# Nanobody mutations at a helical surface of FlgN

The starting design was a 114-residue nanobody modelled against a helical surface of the flagellar protein FlgN from Bdellovibrionales. All structures and outcomes here were computed, and none was measured in a binding experiment.

Target sequence: MTRIVQLLQQKNHYLEKFFSLNESELLGFKQGRFDSLEYFYQTREKILEQLRYIDGQLAKTQEDLPIEERPHRDIREEVMNHLAMKDQYVREILNQDLQILACIEEAKSAIIRELQEVRRSKRAVSGYKSKPMNHRLNEEA

Starting nanobody: QVQLVESGGGLVQVGGSLRLSCVVSGSIFRINNVGWYRQAPGKRREMVADITNTGKTNYAGSVKGRFTISRDNAKKTSYLQMNNVKPEDTGVYYCRLYPSTDYWGQGTQVTVSS

Folding the sequences together gives this model.
């Protein structure tokens, strides 16, 4: 029982790291700054690996629960509090992920629009430069 | 980085009132409990009051009935209302954010004069 509480506390610690990383980086993403995007995803992946490991340990511990000599209401309440906190972190992180995806899609769309504008400008200039020469070369004798 | 900043400390006369504030710089405030602790010179830091993220409060016996802890999630702020202060309430007051983390503020001095 004490081991389960420790694991849940560790899980909430890594969920906090995930949430705080998202919150910090999202400020930059909303300003259109993506220079640390690779570092951001690499760090999230490391946190996710820890969360997966902890979930595995929780599953094992729950299957092998020993008879506790001193099980009481305080321990059960502590477990429930950590579980409620975990649920809240998961909900907040899902909301953050939606915002992060929206920022990335907006930046991608802006880049596409800029490229199309460059292509239109290049076509206009190219048309101007090439017309007189091609027309004269088709003339015969 | 999450930071906790206490304010509102100062000099207060015995029997008077003082309101301390703890502002948290991150949204993890809503998810975590807030505790207030105090430390007098040469003594150990002791719990004064805490408030869970759902609003349940707990008080040390020495302050029960005189101090009130509260939180405002929109402002990411916890308050400690100190009424009918006594000389033994003198010390540095710290806020703490837990249990998914264990962050502490730098503290605010409260001095109760007779």
């Amino acid at each position: 029982m004490t081991r389960i509480v420790q694991l849940l506390q560790q899980k909430n610690h890594y969920l906090e790291k995930f949430f705080s990383l998202n919150e910090s980086e999202l400020l930059g993403f909303k300003q259109g700054r993506f220079d640390s995007l690779e570092y951001f995803y690499q760090t999230r992946e490391k946190i996710l690996e820890q969360l997966r490991y902890i979930d595995g340990q929780l599953a094992k511990t729950q299957e092998d629960l020993p008879i506790e000599e001193r099980p009481h209401r305080d321990i059960r309440e502590e477990v429930m509090n950590h579980l409620a906190m975990k649920d809240q972190y998961v909900r907040e992180i899902l909301n953050q992920d939606l915002q992060i995806l929206a920022c990335i899609e907006e930046a991608k769309s802006a880049i596409i629009r800029e490229l199309q504008e460059v292509r239109r400008s290049k076509r206009a200039v190219s048309g101007y430069k090439s017309k007189p020469m091609n027309h004269r070369l088709n003339e015969e004798a | 980085q999450v930071q906790l900043v206490e304010s509102g400390g100062g000099l207060v006369q015995v029997g008077g009132s003082l309101r301390l504030s703890c502002v948290v710089s991150g949204s993890i405030f809503r998810i975590n409990n807030v505790g207030w602790y105090r430390q007098a010179p040469g003594k150990r830091r002791e719990m004064v009051a805490d408030i869970t993220n759902t609003g349940k409060t707990n008080y040390a016996g020495s302050v029960k009935g005189r101090f009130t802890i509260s939180r405002d999630n929109a402002k990411k702020t916890s308050y400690l209302q100190m009424n009918n202060v006594k000389p033994e309430d003198t010390g540095v007051y710290y806020c703490r954010l837990y249990p998914s983390t264990d962050y502490w503020g730098q503290g605010t001095q409260v001095t109760v004069s007779s």

Numbering is sequential along each chain, not by an antibody scheme, and residues belong to the nanobody unless marked as the target's.

In CDR1, S27 and I28 lay against target F19, with S27 also hydrogen-bonded to target E23 and I28 touching target E16. R30 formed a salt bridge with target E92, I31 packed against target Q88 and Y89, and N32 hydrogen-bonded to that tyrosine. In CDR3, P99 rested on target M85 and T101 on target E16, while S100 contacted target N12 and hydrogen-bonded to target Y89.

Each mutant was made from the running best, initially the starting design, and compared with it.

## I31G

I31G was strongly disfavored by the calculation. The mutant could not be placed reliably on the target. Glycine removed the side chain that had covered target Q88 and Y89, suggesting that this packing mattered.

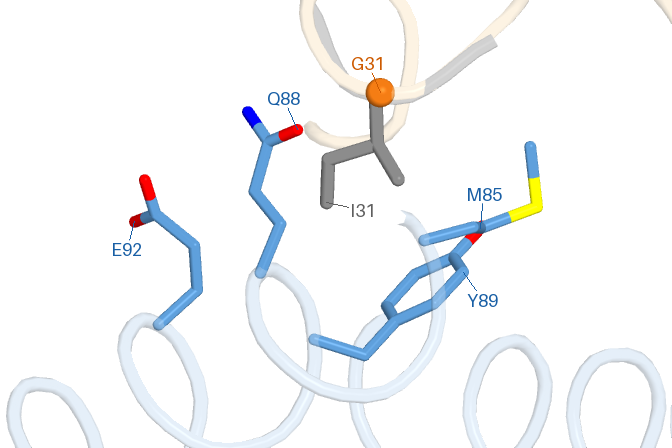
I31G laid onto the earlier pose near target Q88 and Y89, with the old side chain gray, the new residue orange and target residues blue. In every panel, a dashed line is a polar contact in that particular model; a bond that most other predictions lack is treated as absent in the text.

## R30Y

R30Y came out far behind in the prediction, with no dependable binding mode. Tyrosine is uncharged and cannot reproduce the arginine's salt bridge to target E92, which probably contributed.

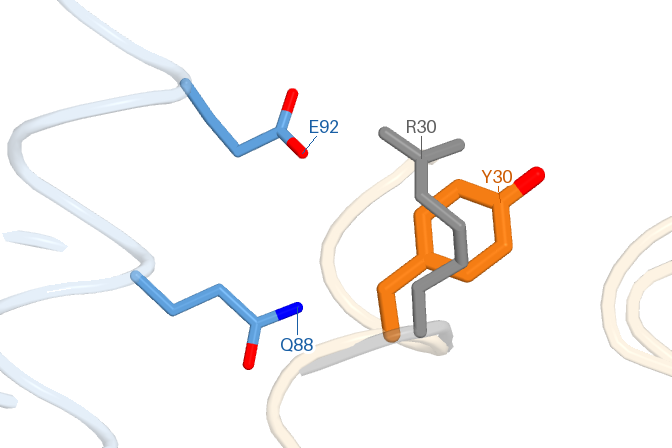
R30Y superimposed on the earlier pose, with target Q88 and E92.

## N32I

N32I was predicted to be very harmful. The model no longer settled on a pose. Isoleucine is similar in size to asparagine, but its branched hydrocarbon side chain cannot supply the hydrogen bond to target Y89.

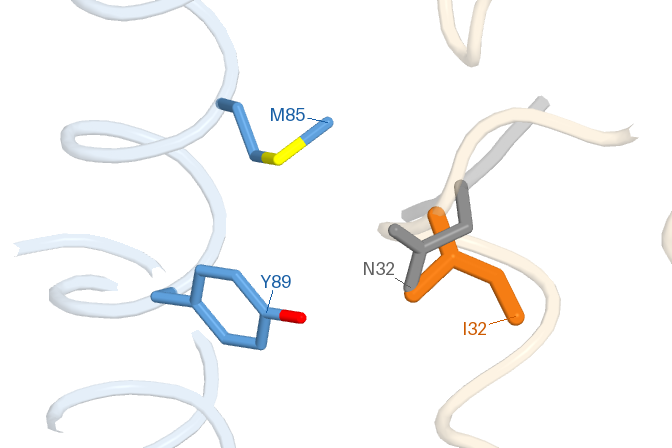
N32I with target M85 and Y89.

## N53K

With N53K, in CDR2, predicted affinity was much lower. The asparagine had only grazed target Q88, so lost contacts do not explain why the mutant's placement became uncertain. A long, charged side chain may have been hard to accommodate.

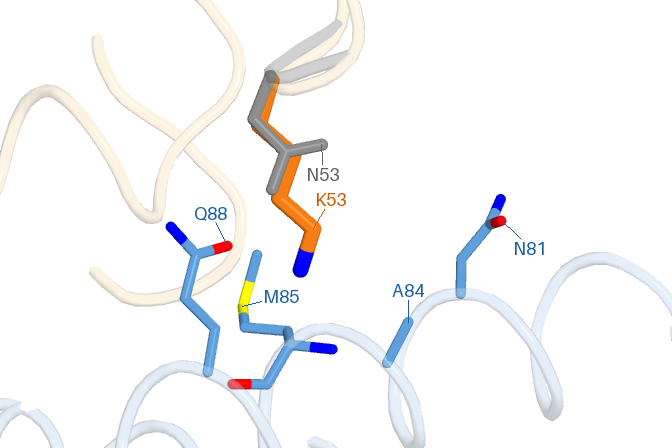
N53K overlaid on the earlier pose, near target N81, A84, M85 and Q88.

## I31T

I31T was far inferior by the score and gave no reliable pose. Threonine keeps the branching of isoleucine but is shorter and polar, so it presumably offered too little nonpolar surface to target Q88 and Y89.

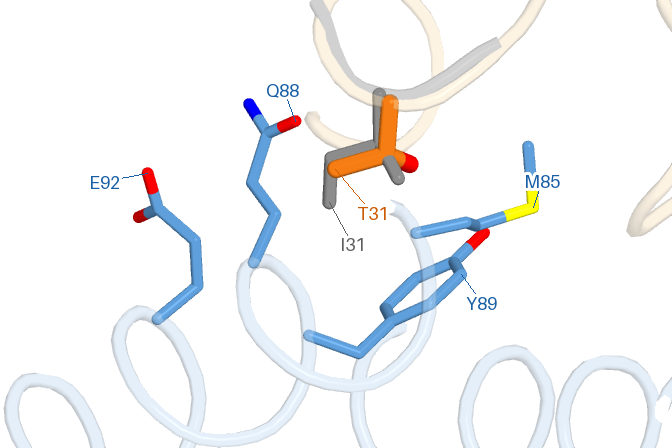
I31T laid onto the earlier pose, with target Q88, Y89 and E92.

## I31D/P99F/T101R

The calculation heavily disfavored I31D/P99F/T101R. The side chains that had packed on target Q88, Y89, M85 and E16 were replaced together, and no convincing complex emerged. Aspartate near target E92 may have been repelled, but the mutations' effects could not be separated.

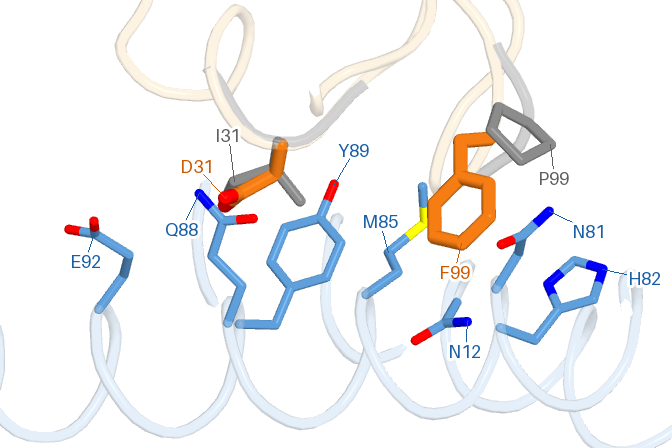
I31D and P99F superimposed on the earlier pose, with target H82, M85, Y89 and E92.

## T52K/N58K/P99G

T52K/N58K/P99G came out far ahead in the prediction and became the running best. Neither CDR2 position contacted the target steadily, before or after. Where proline had packed on target M85, glycine only brushed target Q9, H82 and M85. However, S100 gained hydrogen bonds to target Q9, through its backbone, and to target E16, while I31 reached target F19.

A small, flexible residue at 99 may have let CDR3 seat better, and the lysines may have complemented the acidic residues on this face. No single mutation could be credited.

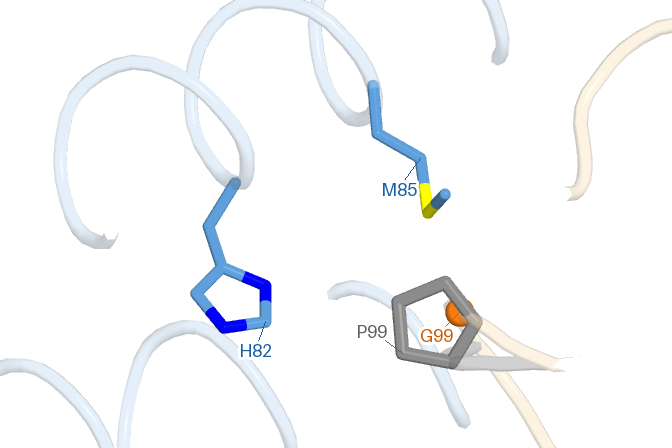
P99G with target H82 and M85.

## N32G

N32G was predicted to be harmful. Glycine lost the hydrogen bond to target Y89 and made only a glancing contact with target M85. S27 and I31 also left target F19, and the S100 backbone lost its bond to target Q9, suggesting that N32 helped position both loops.

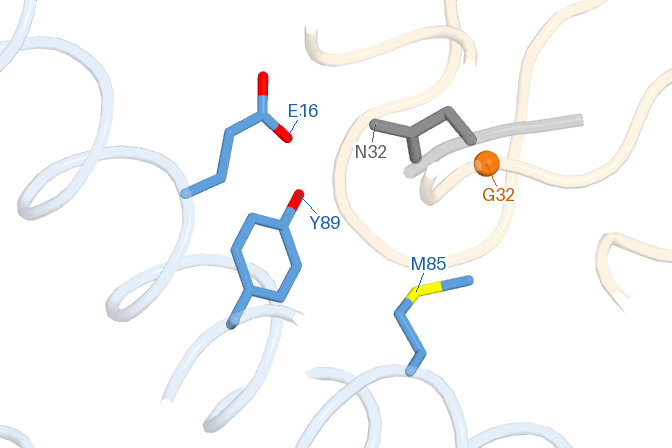
N32G with target E16, M85 and Y89.

## I28V/I31T

Predicted affinity was far lower for I28V/I31T, and its pose was unresolved. Both mutations shortened side chains that had lain against target F19. Since I31T alone had already been very unfavorable, little could be learned about valine at 28.

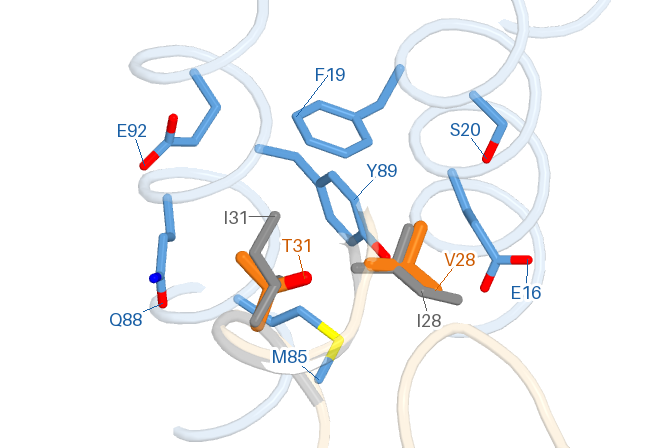
I28V and I31T overlaid on the earlier pose, with target E16, F19, Q88 and Y89.

## N32S/S100N/T101R

N32S/S100N/T101R was markedly inferior by the score. S32 had no steady contact. N100 still hydrogen-bonded to target Y89 and added a bond to the backbone of target N12, but lost those to target Q9 and E16. R101 traded threonine's hydrogen bonds with target H13 and E16 for a salt bridge to the latter.

Elsewhere, I31 reached target E92 and N53 bonded to target N81, but S27 and I28 lost contacts. The additions apparently did not make up for the disturbed network.

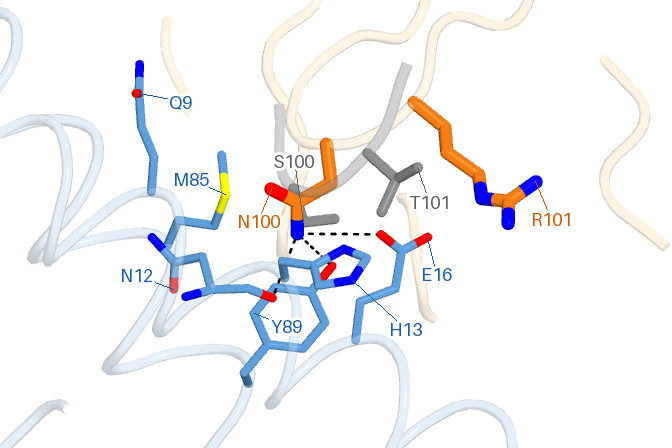
S100N and T101R with target Q9, N12, H13, E16 and Y89.

## G99F

G99F was predicted to do substantial harm, and the model found no trustworthy pose. The glycine had sat close to target Q9, H82 and M85. An aromatic ring probably crowded that space or restricted the loop's conformation.

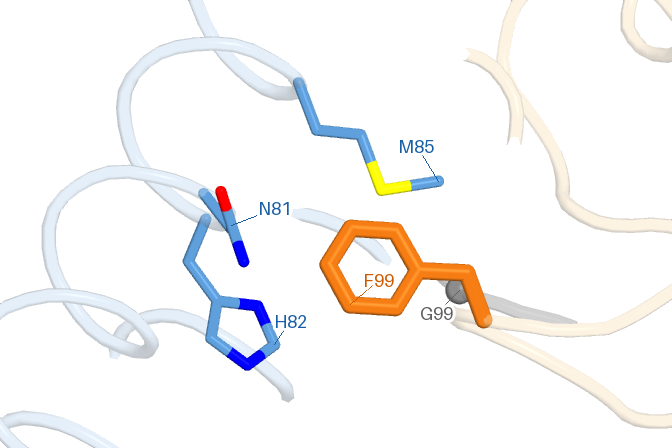
G99F with target N81, H82 and M85.

## I31L/T101S

I31L/T101S was favored by the calculation and became the running best. Leucine kept the packing on target F19, Q88 and Y89 and extended it to target E92. Serine preserved threonine's hydrogen bonds to target H13 and E16, so the methyl group seemed dispensable. The added contact pointed toward leucine, although the mutations were not tested separately.

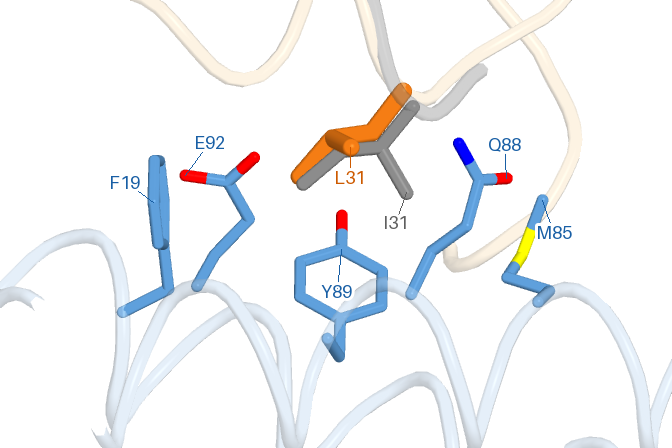
I31L with target F19, Q88, Y89 and E92.

## S100H

For S100H, predicted affinity was much lower. The serine had fitted among target N12, E16 and Y89, hydrogen-bonding to the last two and, through its backbone, to target Q9. Histidine left the pose undefined, probably because its ring was too large for the site.

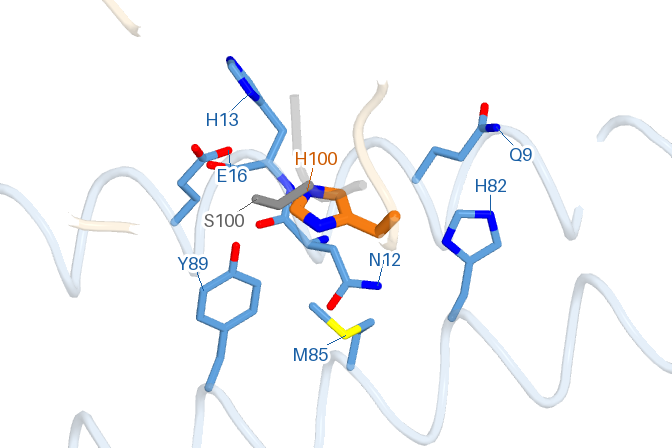
S100H with target Q9, N12, E16 and Y89.

## L31M

L31M was superior by the score and was carried forward as the running best. Methionine packed on the same target residues as leucine: F19, Q88, Y89 and E92. Elsewhere, N33 and N53 gained hydrogen bonds to target N81, and K56 formed a salt bridge with target E77. S27 lost its backbone bond to target E23, and Y103 its packing on target E16. The flexible, unbranched side chain may have allowed a small adjustment that engaged CDR2.

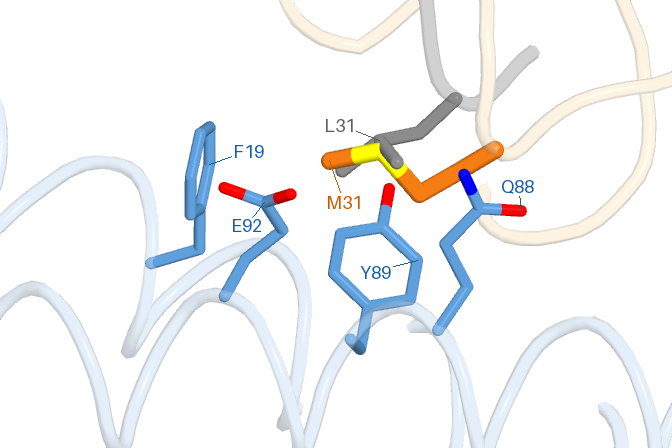
L31M with target F19, Q88, Y89 and E92.

## T54N/S100N

T54N/S100N came out well behind in the prediction, by a large margin. Position 54 lost its faint contact with target A84. N100 stayed against target N12 and bonded to target H13 and E16, but no longer engaged target Q9 or Y89.

N32 switched its hydrogen bond from target Y89 to E16, M31 left target F19, and N33 released target N81, although S27 regained its backbone bond to target E23. The larger residue at 100 was the likelier cause, but was not isolated.

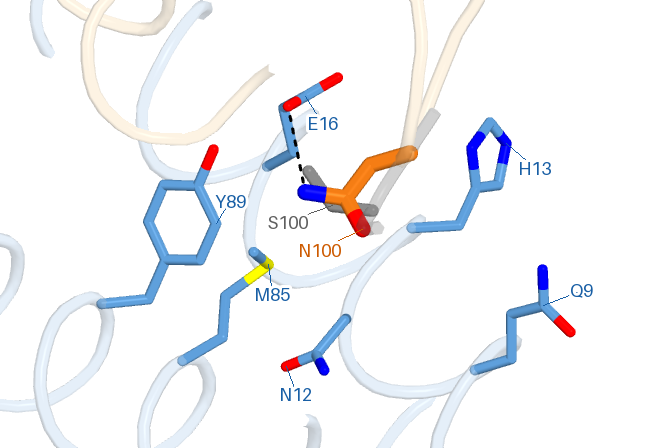
S100N with target Q9, N12, H13, E16 and Y89.

## M31N/N33I/S100L

M31N/N33I/S100L was strongly disfavored, and the calculation could not place it with confidence. A polar amide replaced the methionine against target F19 and Y89, while nonpolar side chains replaced those bonded to target N81, E16 and Y89. Any of these reversals could have contributed.

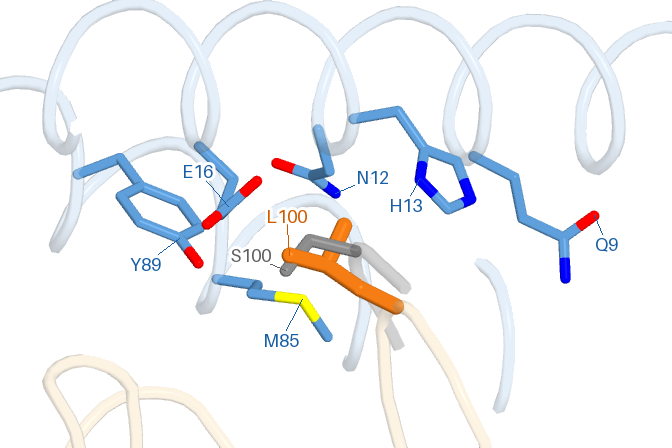
S100L with target N12, E16 and Y89.

## S100L/Y103F

S100L/Y103F was predicted to be severely harmful. Each mutation removed a hydroxyl from a residue hydrogen-bonded to target E16, and no reliable pose remained. The carboxylate may have been left short of partners, or leucine may simply have been too bulky.

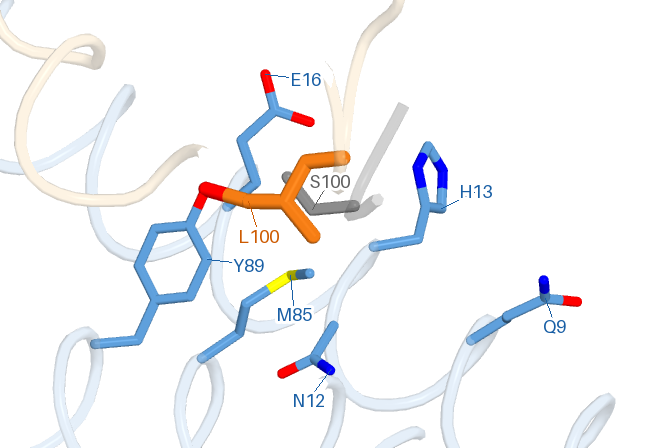
S100L with target Q9, H13, E16 and Y89.

## R30S/N32D/Y98S

R30S/N32D/Y98S was inferior by the score. S30 lost the salt bridge to target E92, and S98 lost tyrosine's light contact with target M85. D32 gave up the bond to target Y89 and lay near target E16, where like charges would be expected to repel.

The nanobody shifted, bringing Q1, V2 and G26 against target S20, E16 and E23, respectively, while S27 and I28 lost contacts. The individual contributions remained unresolved.

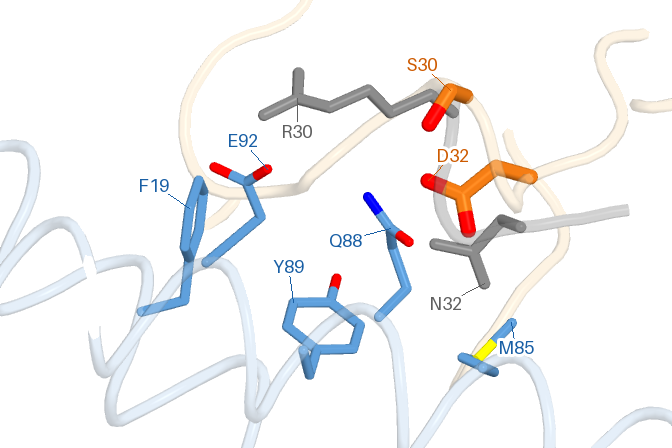
R30S and N32D with target F19, Y89 and E92.

## The final design and what the target favors

The best design overall was the L31M mutant, which differed from the start by I31M/T52K/N58K/P99G/T101S. It came out far ahead of the starting design in the prediction, with a confidently modelled interface.

Final nanobody: QVQLVESGGGLVQVGGSLRLSCVVSGSIFRMNNVGWYRQAPGKRREMVADIKNTGKTKYAGSVKGRFTISRDNAKKTSYLQMNNVKPEDTGVYYCRLYGSSDYWGQGTQVTVSS

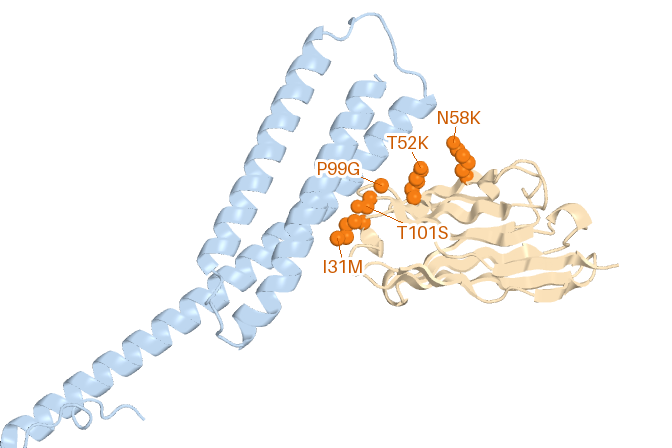
The whole final complex, with the target pale blue, the nanobody pale orange and the side chains that differ from the start as orange spheres.

In CDR1, the predictions favored a sizeable nonpolar side chain at 31, best of all methionine, against target F19, Q88, Y89 and E92. They also favored keeping arginine at 30 for target E92 and asparagine at 32 for target Y89. S27 and I28 completed the packing on target F19.

In CDR3, the favored arrangement was small and rich in hydrogen bonds: glycine at 99 beside target Q9, serine at 100 among target Q9, N12, H13, E16 and Y89, and serine or threonine at 101 for target H13 and E16. Y103 also bonded to target E16. N33, N53 and K56 added polar contacts with target N81 and E77, while the lysines at 52 and 58 had no established role.

The predictions argued against glycine or polar residues at 31, loss of the charge at 30 or the amide at 32, lysine at 53, and bulky side chains at 99 or 100.